The binder covers a patch of its target, a DUF448 domain-containing protein from a Clostridiales bacterium, where strands and loops meet a helix rich in acidic side chains. It is an antibody Fv, numbered sequentially along each chain. Every structure and binding effect here is computed, not measured.

The target: MTGKKVPMRTCIACRACKEKKDLLRIVKTNEGIVPDASGKLSGRGAYVCYDSVCVAKMKKTKALNRAFSCDVPESVYDGIEEAIKSENKS

The starting binder: VH: EVQLVESGGGLVQPGGSLRLSCAASGFNVYYYDMHWVRQAPGKGLEWVARIYPAFKVTRYADSVKGRFTISADTSKNTAYLQMNSLRAEDTAVYYCSRPDGDHPGGLPVWGQGTLVTVSS VL: DIQMTQSPSSLSASVGDRVTITCRASQDINNLLAWYQQKPGKAPKLLIYSATSLQSGVPSRFSGSRSGTDFTLTISSLQPEDFATYYCQQALKLPYTFGQGTKVEIK

Co-folded model of the target and the binder:
């Protein structure tokens, strides 16, 4: 009976369902693959936990390659991994 | 039509500072990992630093960590390398370079380089 | 860090010779290896990416190959404009590392 307005998404690595704001969104745009903290970028999105274990699994399995149907550069995976470490550090 | 142009090189005494610029055209630096690679006279190539503006991350070679700071100003479409506490072994031509998603495992775009000489 | 061991450090060859240059990575780097040509006073020029893929505008006499962690650049028929220093580089992880270079001299 109650309407639920909180957007939920699934982590690409561990498959946990969390509020959209609690996941890092990665977007394939026409100019490149980038993070999207605002959620406003147009393009296909993938979500990952702010958790180094999830990011390591995503990188090892190349999960973004499948999600975006393209060859995702290693530097993108490294950028995500470094960004999550920086976020958790503070 | 993608281009990188380095500037800011020159002669500086040990312990001094310089800031190098890498002006980009034909693409937006926000979406790319931008690299500095250096080459001492008569020597090979050494990777120095990388910034990835979209991810807000930087990385440095151990030889420069704590002394060099890489940054980018996306409004000017320019990457920078702030070099402090310069040593004679930092003498090199400094190149900026960028990967391309169409060239996995390679750096297809290089500037012409700017010479930094650290000498008393 | 991944070490790139490049050999030989220099060689001399005649126009028309087949030249091979090798790099060995200290660990698996998949196919994430590039070859560069550098002439005096110039920036490095990408020749080969992904170990075997020829960059646009590079003559077909250049080719790359991979066997495990061993990588080879071949020039099938050396031309006068090919005198230069050649570098391999791994692009699997930072810090990117280069071989020490191979100077090719034409006689």
């Amino acid at each position: 009976m109650t309407g639920k307005k909180v957007p939920m998404r699934t982590c690409i690595a561990c498959r946990a369902c969390k509020e959209k704001k609690d996941l890092l969104r990665i977007v394939k745009t026409n100019e490149g693959i980038v993070p999207d903290a605002s959620g406003k970028l147009s393009g296909r999105g993938a979500y990952v936990c702010y958790d180094s274990v999830c990011v390591a699994k995503m990188k090892k399995t190349k999960a973004l390659n499948r999600a975006f149907s393209c060859d995702v550069p290693e530097s993108v995976y490294d950028g995500i991994e470094e960004a999550i470490k920086s976020e958790n550090k503070s | 039509e993608v281009q990188l142009v380095e500037s800011g090189g020159g002669l500086v005494q040990p312990g001094g500072s310089l800031r190098l610029s890498c002006a980009a055209s034909g693409f937006n630096v926000y979406y790319y990992d931008m690299h500095w690679v250096r080459q001492a006279p008569g020597k090979g190539l050494e990777w120095v630093a990388r910034i990835y503006p979209a991810f807000k991350v930087t990385r440095y070679a151990d030889s420069v960590k704590g002394r060099f700071t890489i940054s980018a100003d996306t409004s000017k479409n320019t990457a920078y390398l702030q070099m402090n506490s310069l040593r004679a072994e930092d003498t090199a031509v400094y190149y900026c370079s960028r990967p391309d998603g169409d060239h996995p495992g390679g750096l297809p775009v290089w500037g012409q380089g700017t010479l930094v000489t650290v000498s008393s | 860090d991944i070490q790139m061991t490049q050999s030989p450090s220099s060689l001399s060859a005649s126009v028309g010779d087949r030249v091979t240059i090798t790099c060995r990575a200290s660990q698996d780097i998949n196919n994430l290896l590039a070859w560069y040509q550098q002439k005096p006073g110039k920036a490095p020029k990408l020749l080969i990416y992904s170990a075997t893929s020829l960059q646009s505008g590079v003559p077909s006499r250049f080719s790359g190959s991979r066997s495990g962690t061993d990588f080879t650049l071949t020039i099938s028929s050396l031309q006068p404009e090919d005198f230069a220093t050649y570098y391999c580089q791994q692009a699997l992880k930072l810090p990117y590392t280069f071989g020490q270079g191979t100077k090719v001299e034409i006689k």

Each round mutates the incumbent, the best design so far. Binder residues carry a heavy-chain or light-chain label, and the others are the target's.

## Round 1

Heavy-chain A54L and V57N probably leave the binder holding the target less tightly. In CDR-H2, heavy-chain Leu54 still touches Val34, while heavy-chain Asn57 trades packing on Glu82 and Ala83 for a hydrogen bond to the Ser75 backbone. The pose shifts, and heavy-chain Arg50 and Arg59 lose their salt bridges to Glu82, which may outweigh the new bond.

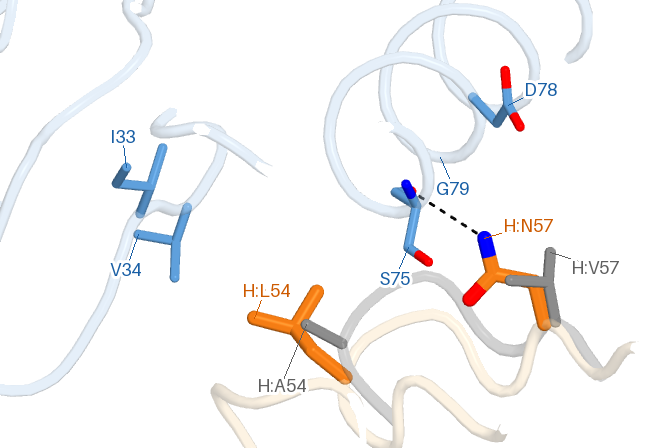
Heavy-chain A54L and V57N near Val34 and Ser75, with old side chains gray, new ones orange and target residues blue. These views use one predicted model apiece and draw its polar contacts as dashes; the discussion ignores those that don't recur across predictions.

## Round 2

With heavy-chain Y52D and T58I, predicted affinity falls sharply. Heavy-chain Tyr52 lies against Ser75 and Val76, whereas heavy-chain Thr58 only grazes Glu82. The variant has no reliable pose, but swapping a ring for a short carboxylate beside an acidic helix is the likelier problem.

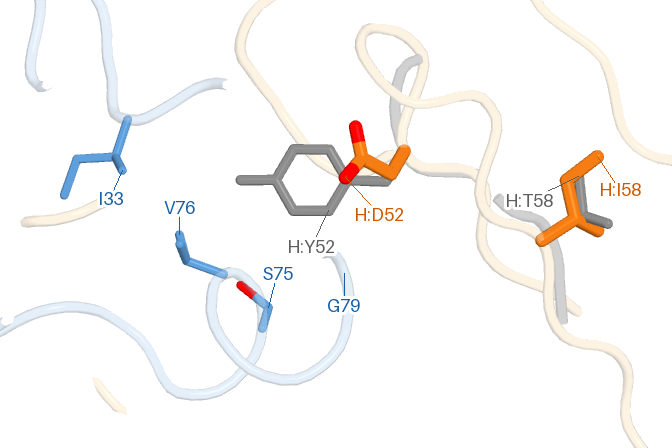
Heavy-chain Y52D and T58I, overlaid on the incumbent's pose near Ser75 and Val76.

## Round 3

Heavy-chain F55L with light-chain L92I ranks far below the incumbent in the predictions. Heavy-chain Phe55 sits in a nonpolar patch formed by Val34, Pro35, Gly79 and Ile80, and light-chain Leu92 touches Glu74. No dependable pose emerges. Leucine keeps the greasiness of phenylalanine, but may lack the broad face this patch needs.

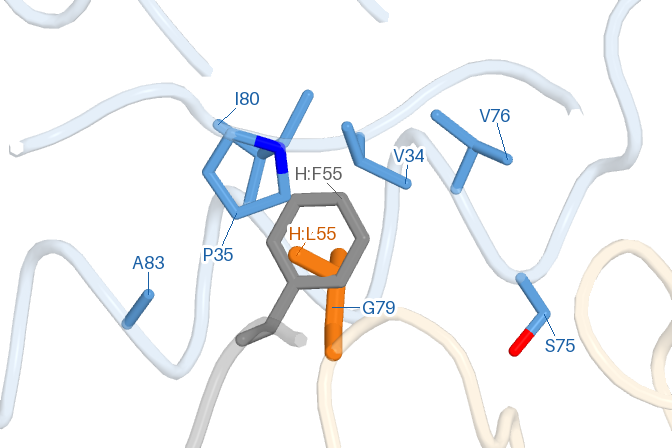
Heavy-chain F55L beside Val34, Pro35, Gly79 and Ile80.

## Round 4

Heavy-chain A54V, F55K and R59K probably weaken binding greatly. The model cannot place this variant with confidence. Its mutations add bulk beside Val34, bring a charge to the nonpolar patch and replace an arginine paired with Glu82. Any could hurt, though burying a lysine is usually costly.

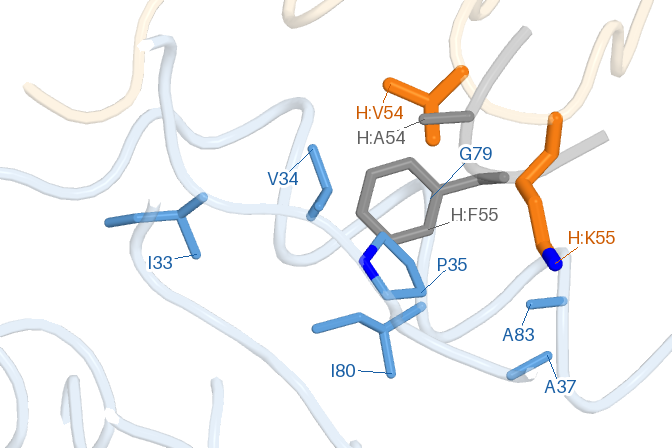
Heavy-chain F55K and A54V near Val34, Pro35 and Ile80.

## Round 5

After heavy-chain R50K and Y52I, computed affinity drops steeply, and the pose is again uncertain. Lysine keeps the charge that pairs with Glu82 but lacks arginine's forked hydrogen-bonding tip. Isoleucine offers Ser75 and Val76 a branched chain in place of a flat ring.

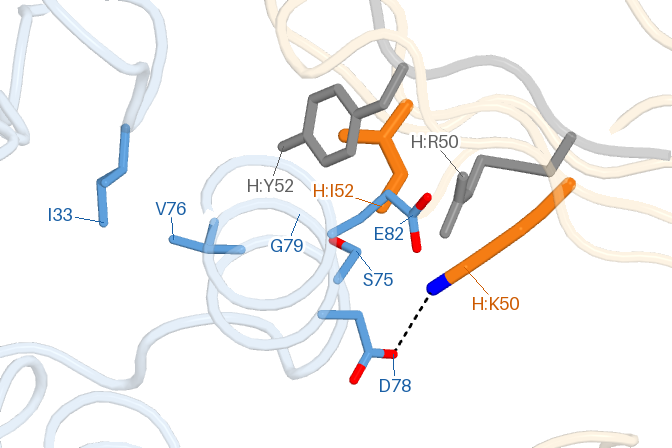
Heavy-chain R50K and Y52I near Ser75, Val76 and Glu82.

## Round 6

Modelling puts light-chain Q55E with L92A about level with the incumbent, which stays. Light-chain position 55 has no lasting target contact before or after. Light-chain Ala92 gives up the leucine's packing on Glu74, so that contact seems to matter little.

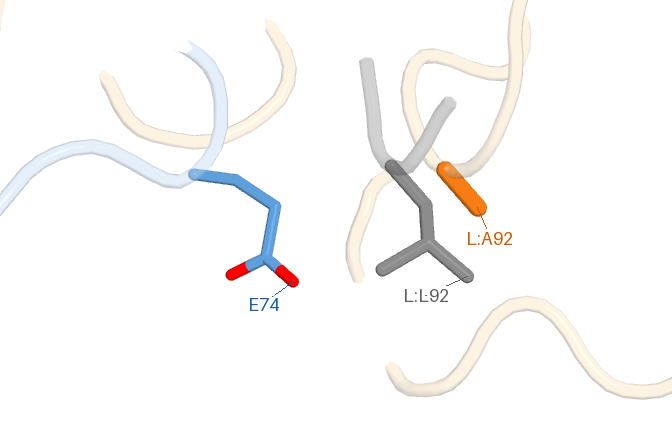
Light-chain L92A beside Glu74.

## Round 7

Heavy-chain F55Y, R59G and P104F probably leave binding much weaker. Tyrosine brings a hydroxyl to the nonpolar patch, glycine removes a salt bridge to Glu82, and a large ring replaces the CDR-H3 proline that brushes Asp71. With no trustworthy pose, their effects cannot be separated.

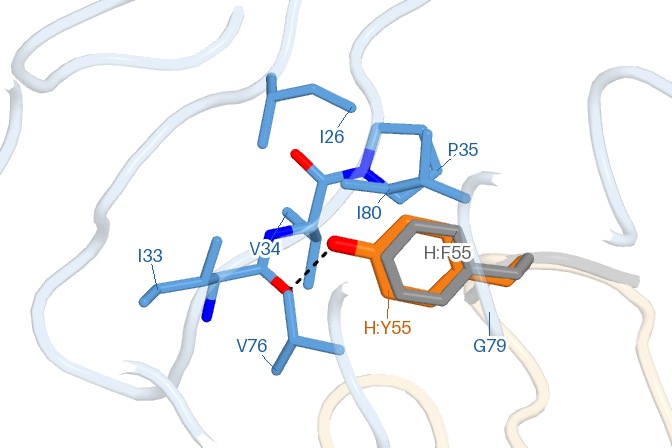
Heavy-chain F55Y among Ile26, Val34, Pro35 and Ile80.

## Round 8

Heavy-chain D102L and light-chain K93G raise predicted affinity, and both are carried forward. Neither old residue has a steady target contact. Heavy-chain Leu102 now just reaches Asp71 and Pro73, light-chain Gly93 stays clear, and heavy-chain Phe55 slips off Val34. These contacts explain little, although removing a negative charge near Asp71 may ease repulsion.

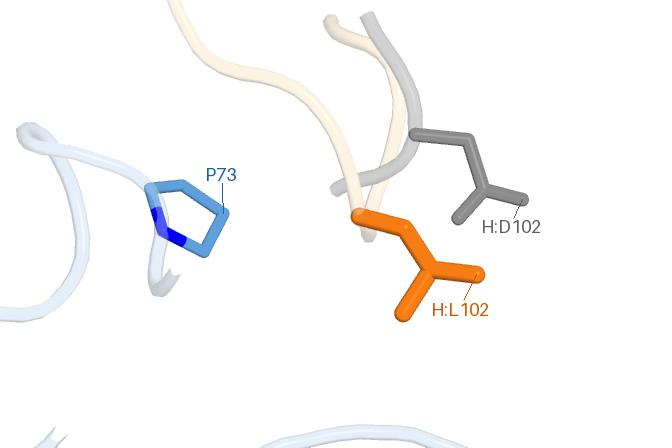
Heavy-chain D102L near Pro73, with the old binder overlaid on the new pose.

## Round 9

Heavy-chain N28T and K56G with light-chain A91L rank above the incumbent in the predictions, and all three stay. In CDR-H1, heavy-chain Thr28 hydrogen-bonds through its backbone to Glu31, which the asparagine only skims. The other two positions make no steady contact.

The pose shifts, and heavy-chain Tyr32 gains packing and a hydrogen bond with Glu31, while heavy-chain Arg50 loses Glu82. A better hold on the Glu31 loop plausibly accounts for the gain.

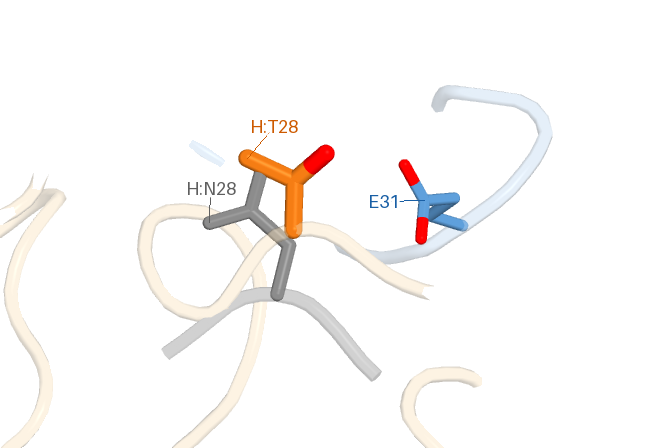
Heavy-chain N28T beside Glu31.

## Round 10

Heavy-chain Y31L and P104V probably loosen binding considerably. In the incumbent, heavy-chain Tyr31 spans Glu31 and Val34, and heavy-chain Pro104 rests on Asp71 and Pro73. The variant has no convincing pose. Leucine may cover less surface, and valine lacks the ring that restrains the loop backbone.

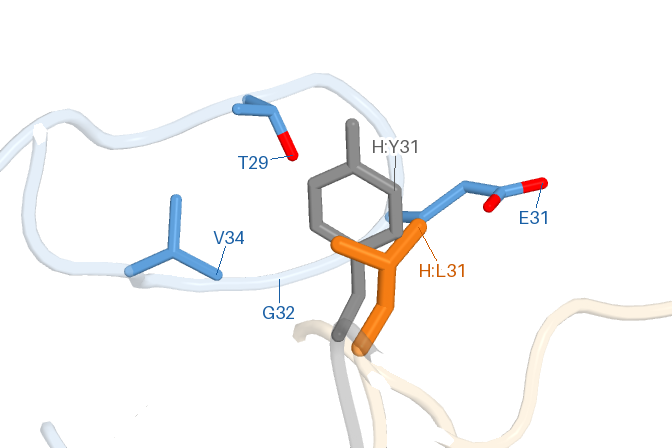
Heavy-chain Y31L near Glu31 and Val34.

## Round 11

With heavy-chain Y31P, Y52R and R59G, expected affinity falls a long way, and no pose is reliable. By now heavy-chain Tyr52 also hydrogen-bonds to the Ile33 backbone, and heavy-chain Arg59 pairs with both Asp78 and Glu82. A new arginine near the acidic helix apparently cannot make up for losing these residues and the ring on Glu31 and Val34.

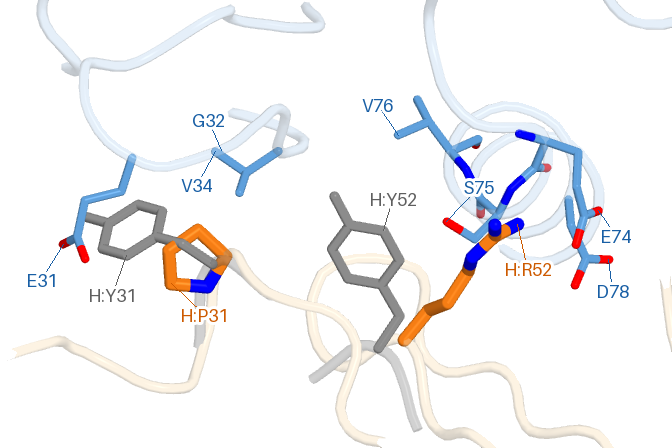
Heavy-chain Y52R and Y31P, overlaid on the incumbent's pose near Glu31, Val34 and Ser75.

## Round 12

The predictions place heavy-chain F55P with L102E far below the incumbent. Proline removes the ring wedged among Val34, Pro35, Val76, Gly79 and Ile80, and could distort CDR-H2. Glutamate replaces a leucine that now packs on Lys28, but the pose is too uncertain to show whether those charges pair.

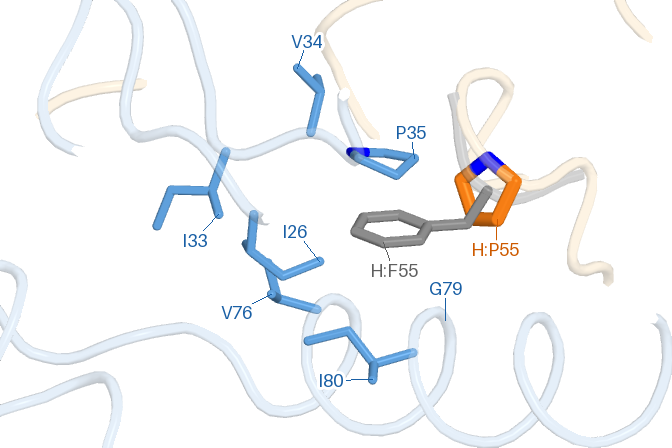
Heavy-chain F55P, overlaid on the incumbent's pose near Val34, Val76 and Ile80.

## Round 13

Heavy-chain F55S and V57N probably leave the binder with a much weaker grip. Heavy-chain Ser55 touches only Gly79, abandoning the rest of the nonpolar patch. Heavy-chain Asn57 keeps the valine's packing on Glu82 and adds a hydrogen bond, while heavy-chain Arg50 loses a salt bridge to Asp78. The added bond seems a poor exchange for the buried ring.

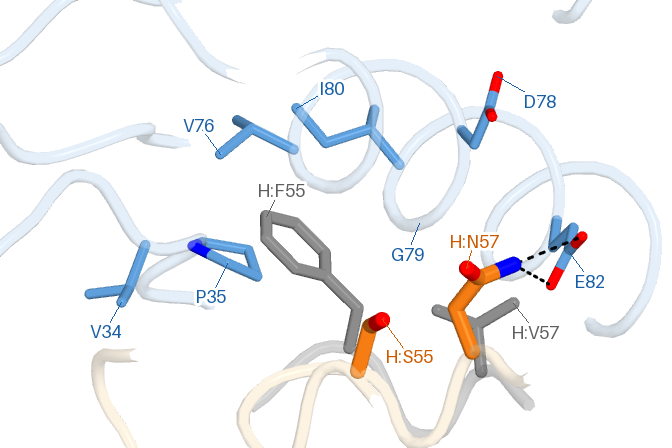
Heavy-chain F55S and V57N near Val34, Gly79 and Glu82.

## Round 14

Heavy-chain P99S and L107F with light-chain L32K increase computed affinity, giving a new incumbent. In CDR-L1, light-chain Lys32 forms a salt bridge with Asp71, where the leucine has no steady contact. The two CDR-H3 positions stay off the target, though they might shape their loop.

Heavy-chain Val57 and Arg59 gain packing on Asp78, and heavy-chain Thr28 loses its bond to Glu31. The new charge pair is the most visible explanation, but it is not tested alone.

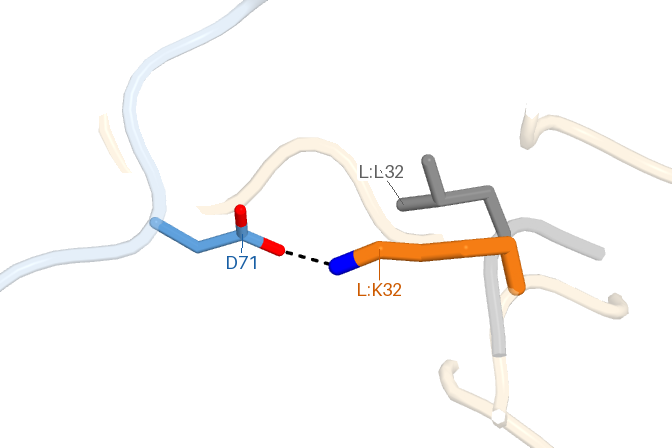
Light-chain L32K beside Asp71.

## Round 15

Heavy-chain T28I, V57L and L102K rank far below the incumbent in the predictions. Heavy-chain position 28 grazes Glu31 either way. Heavy-chain Leu57 keeps Asp78 but trades Gly79 and Glu82 for Ser75, and heavy-chain Arg59 loses Asp78.

In the incumbent, heavy-chain Leu102 nestles against Lys28 and the stretch from Asn30 to Ile33. Lysine gives all this up, perhaps repelled by Lys28.

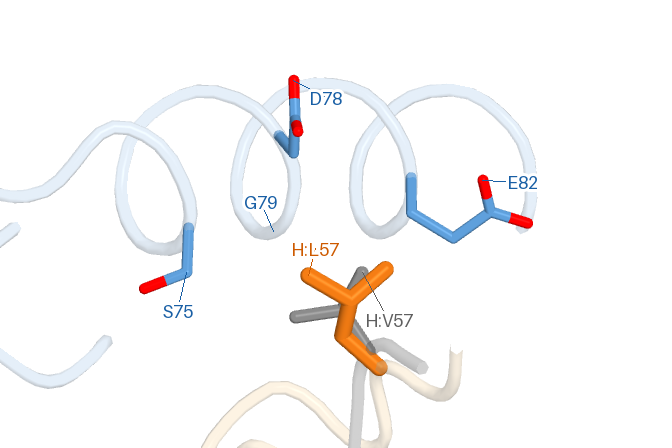
Heavy-chain V57L near Ser75, Asp78, Gly79 and Glu82.

## Round 16

Heavy-chain Y31P, Y52L and D100S probably make binding less tight. Heavy-chain Pro31 keeps Glu31 but loses Val34. Heavy-chain Leu52 still covers Ser75 and Val76, yet has no hydroxyl, and the bond to the Ile33 backbone disappears. Heavy-chain position 100 brushes Pro73 as before, so the lost tyrosines are the likely cause.

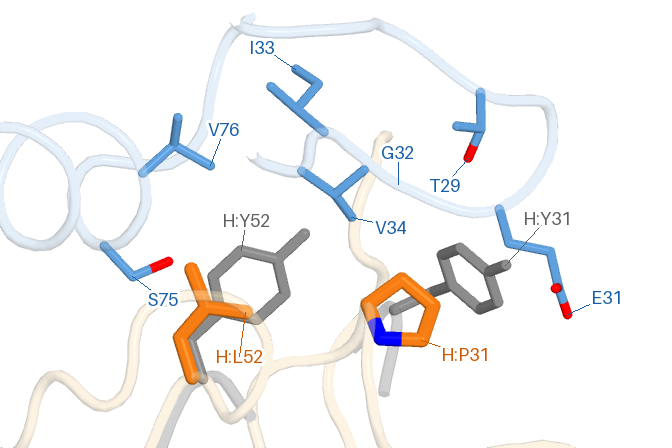
Heavy-chain Y52L and Y31P near Glu31, Ile33, Val34 and Val76.

## Round 17

Heavy-chain L102D and F107L with light-chain K32L lower predicted affinity. All three restore starting residues. The packing from Lys28 to Ile33 and the Asp71 salt bridge vanish, and heavy-chain Tyr32 lets go of Glu31. Heavy-chain position 107 remains out of contact. This fits useful roles for the leucine and lysine, without isolating either.

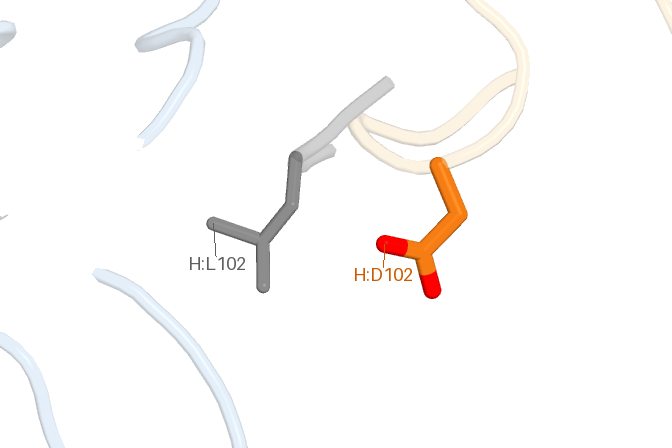
Heavy-chain L102D, with the old binder overlaid on the new pose.

## What the target wants

The best design comes from round 14, with a confidently modelled interface and predicted binding far better than the start's. It carries heavy-chain N28T, K56G, P99S, D102L and L107F, plus light-chain L32K, A91L and K93G.

Its sequence: VH: EVQLVESGGGLVQPGGSLRLSCAASGFTVYYYDMHWVRQAPGKGLEWVARIYPAFGVTRYADSVKGRFTISADTSKNTAYLQMNSLRAEDTAVYYCSRSDGLHPGGFPVWGQGTLVTVSS VL: DIQMTQSPSSLSASVGDRVTITCRASQDINNKLAWYQQKPGKAPKLLIYSATSLQSGVPSRFSGSRSGTDFTLTISSLQPEDFATYYCQQLLGLPYTFGQGTKVEIK

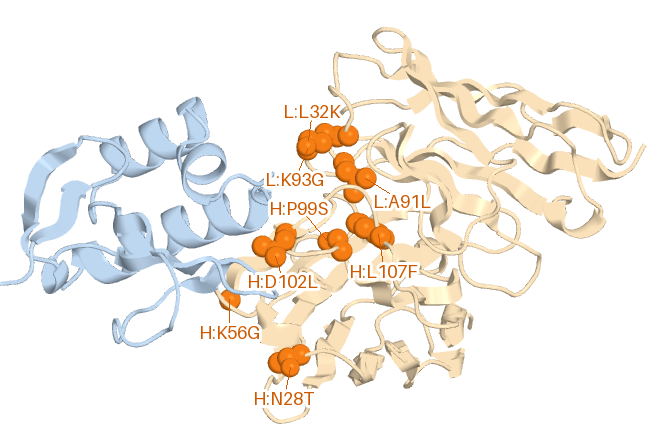
The final complex, with the target pale blue, the binder pale orange and mutated side chains as orange spheres.

Mutations always come in groups here, so each preference is an inference. The predictions favor an aromatic core, led by heavy-chain Phe55 against Ile26, Val34, Pro35, Val76, Gly79 and Ile80. Every variant that replaces it fares far worse. They also favor heavy-chain Tyr52, which combines packing with a bond to the Ile33 backbone, and heavy-chain Tyr31 and Tyr32 around Glu31.

At the acidic rim, the predictions favor positive partners: heavy-chain Arg50 for Glu74 and Asp78, heavy-chain Arg59 for Asp78 and Glu82, and light-chain Lys32 for Asp71. Nonpolar side chains complete the fit, with heavy-chain Val57 on the helix, heavy-chain Pro104 on Asp71 and Pro73, and heavy-chain Leu102 along the loop after Lys28.

The changes they disfavor are a charge of either sign at heavy-chain position 102, replacing the interface arginines, and trading the aromatic rings for smaller or more polar side chains.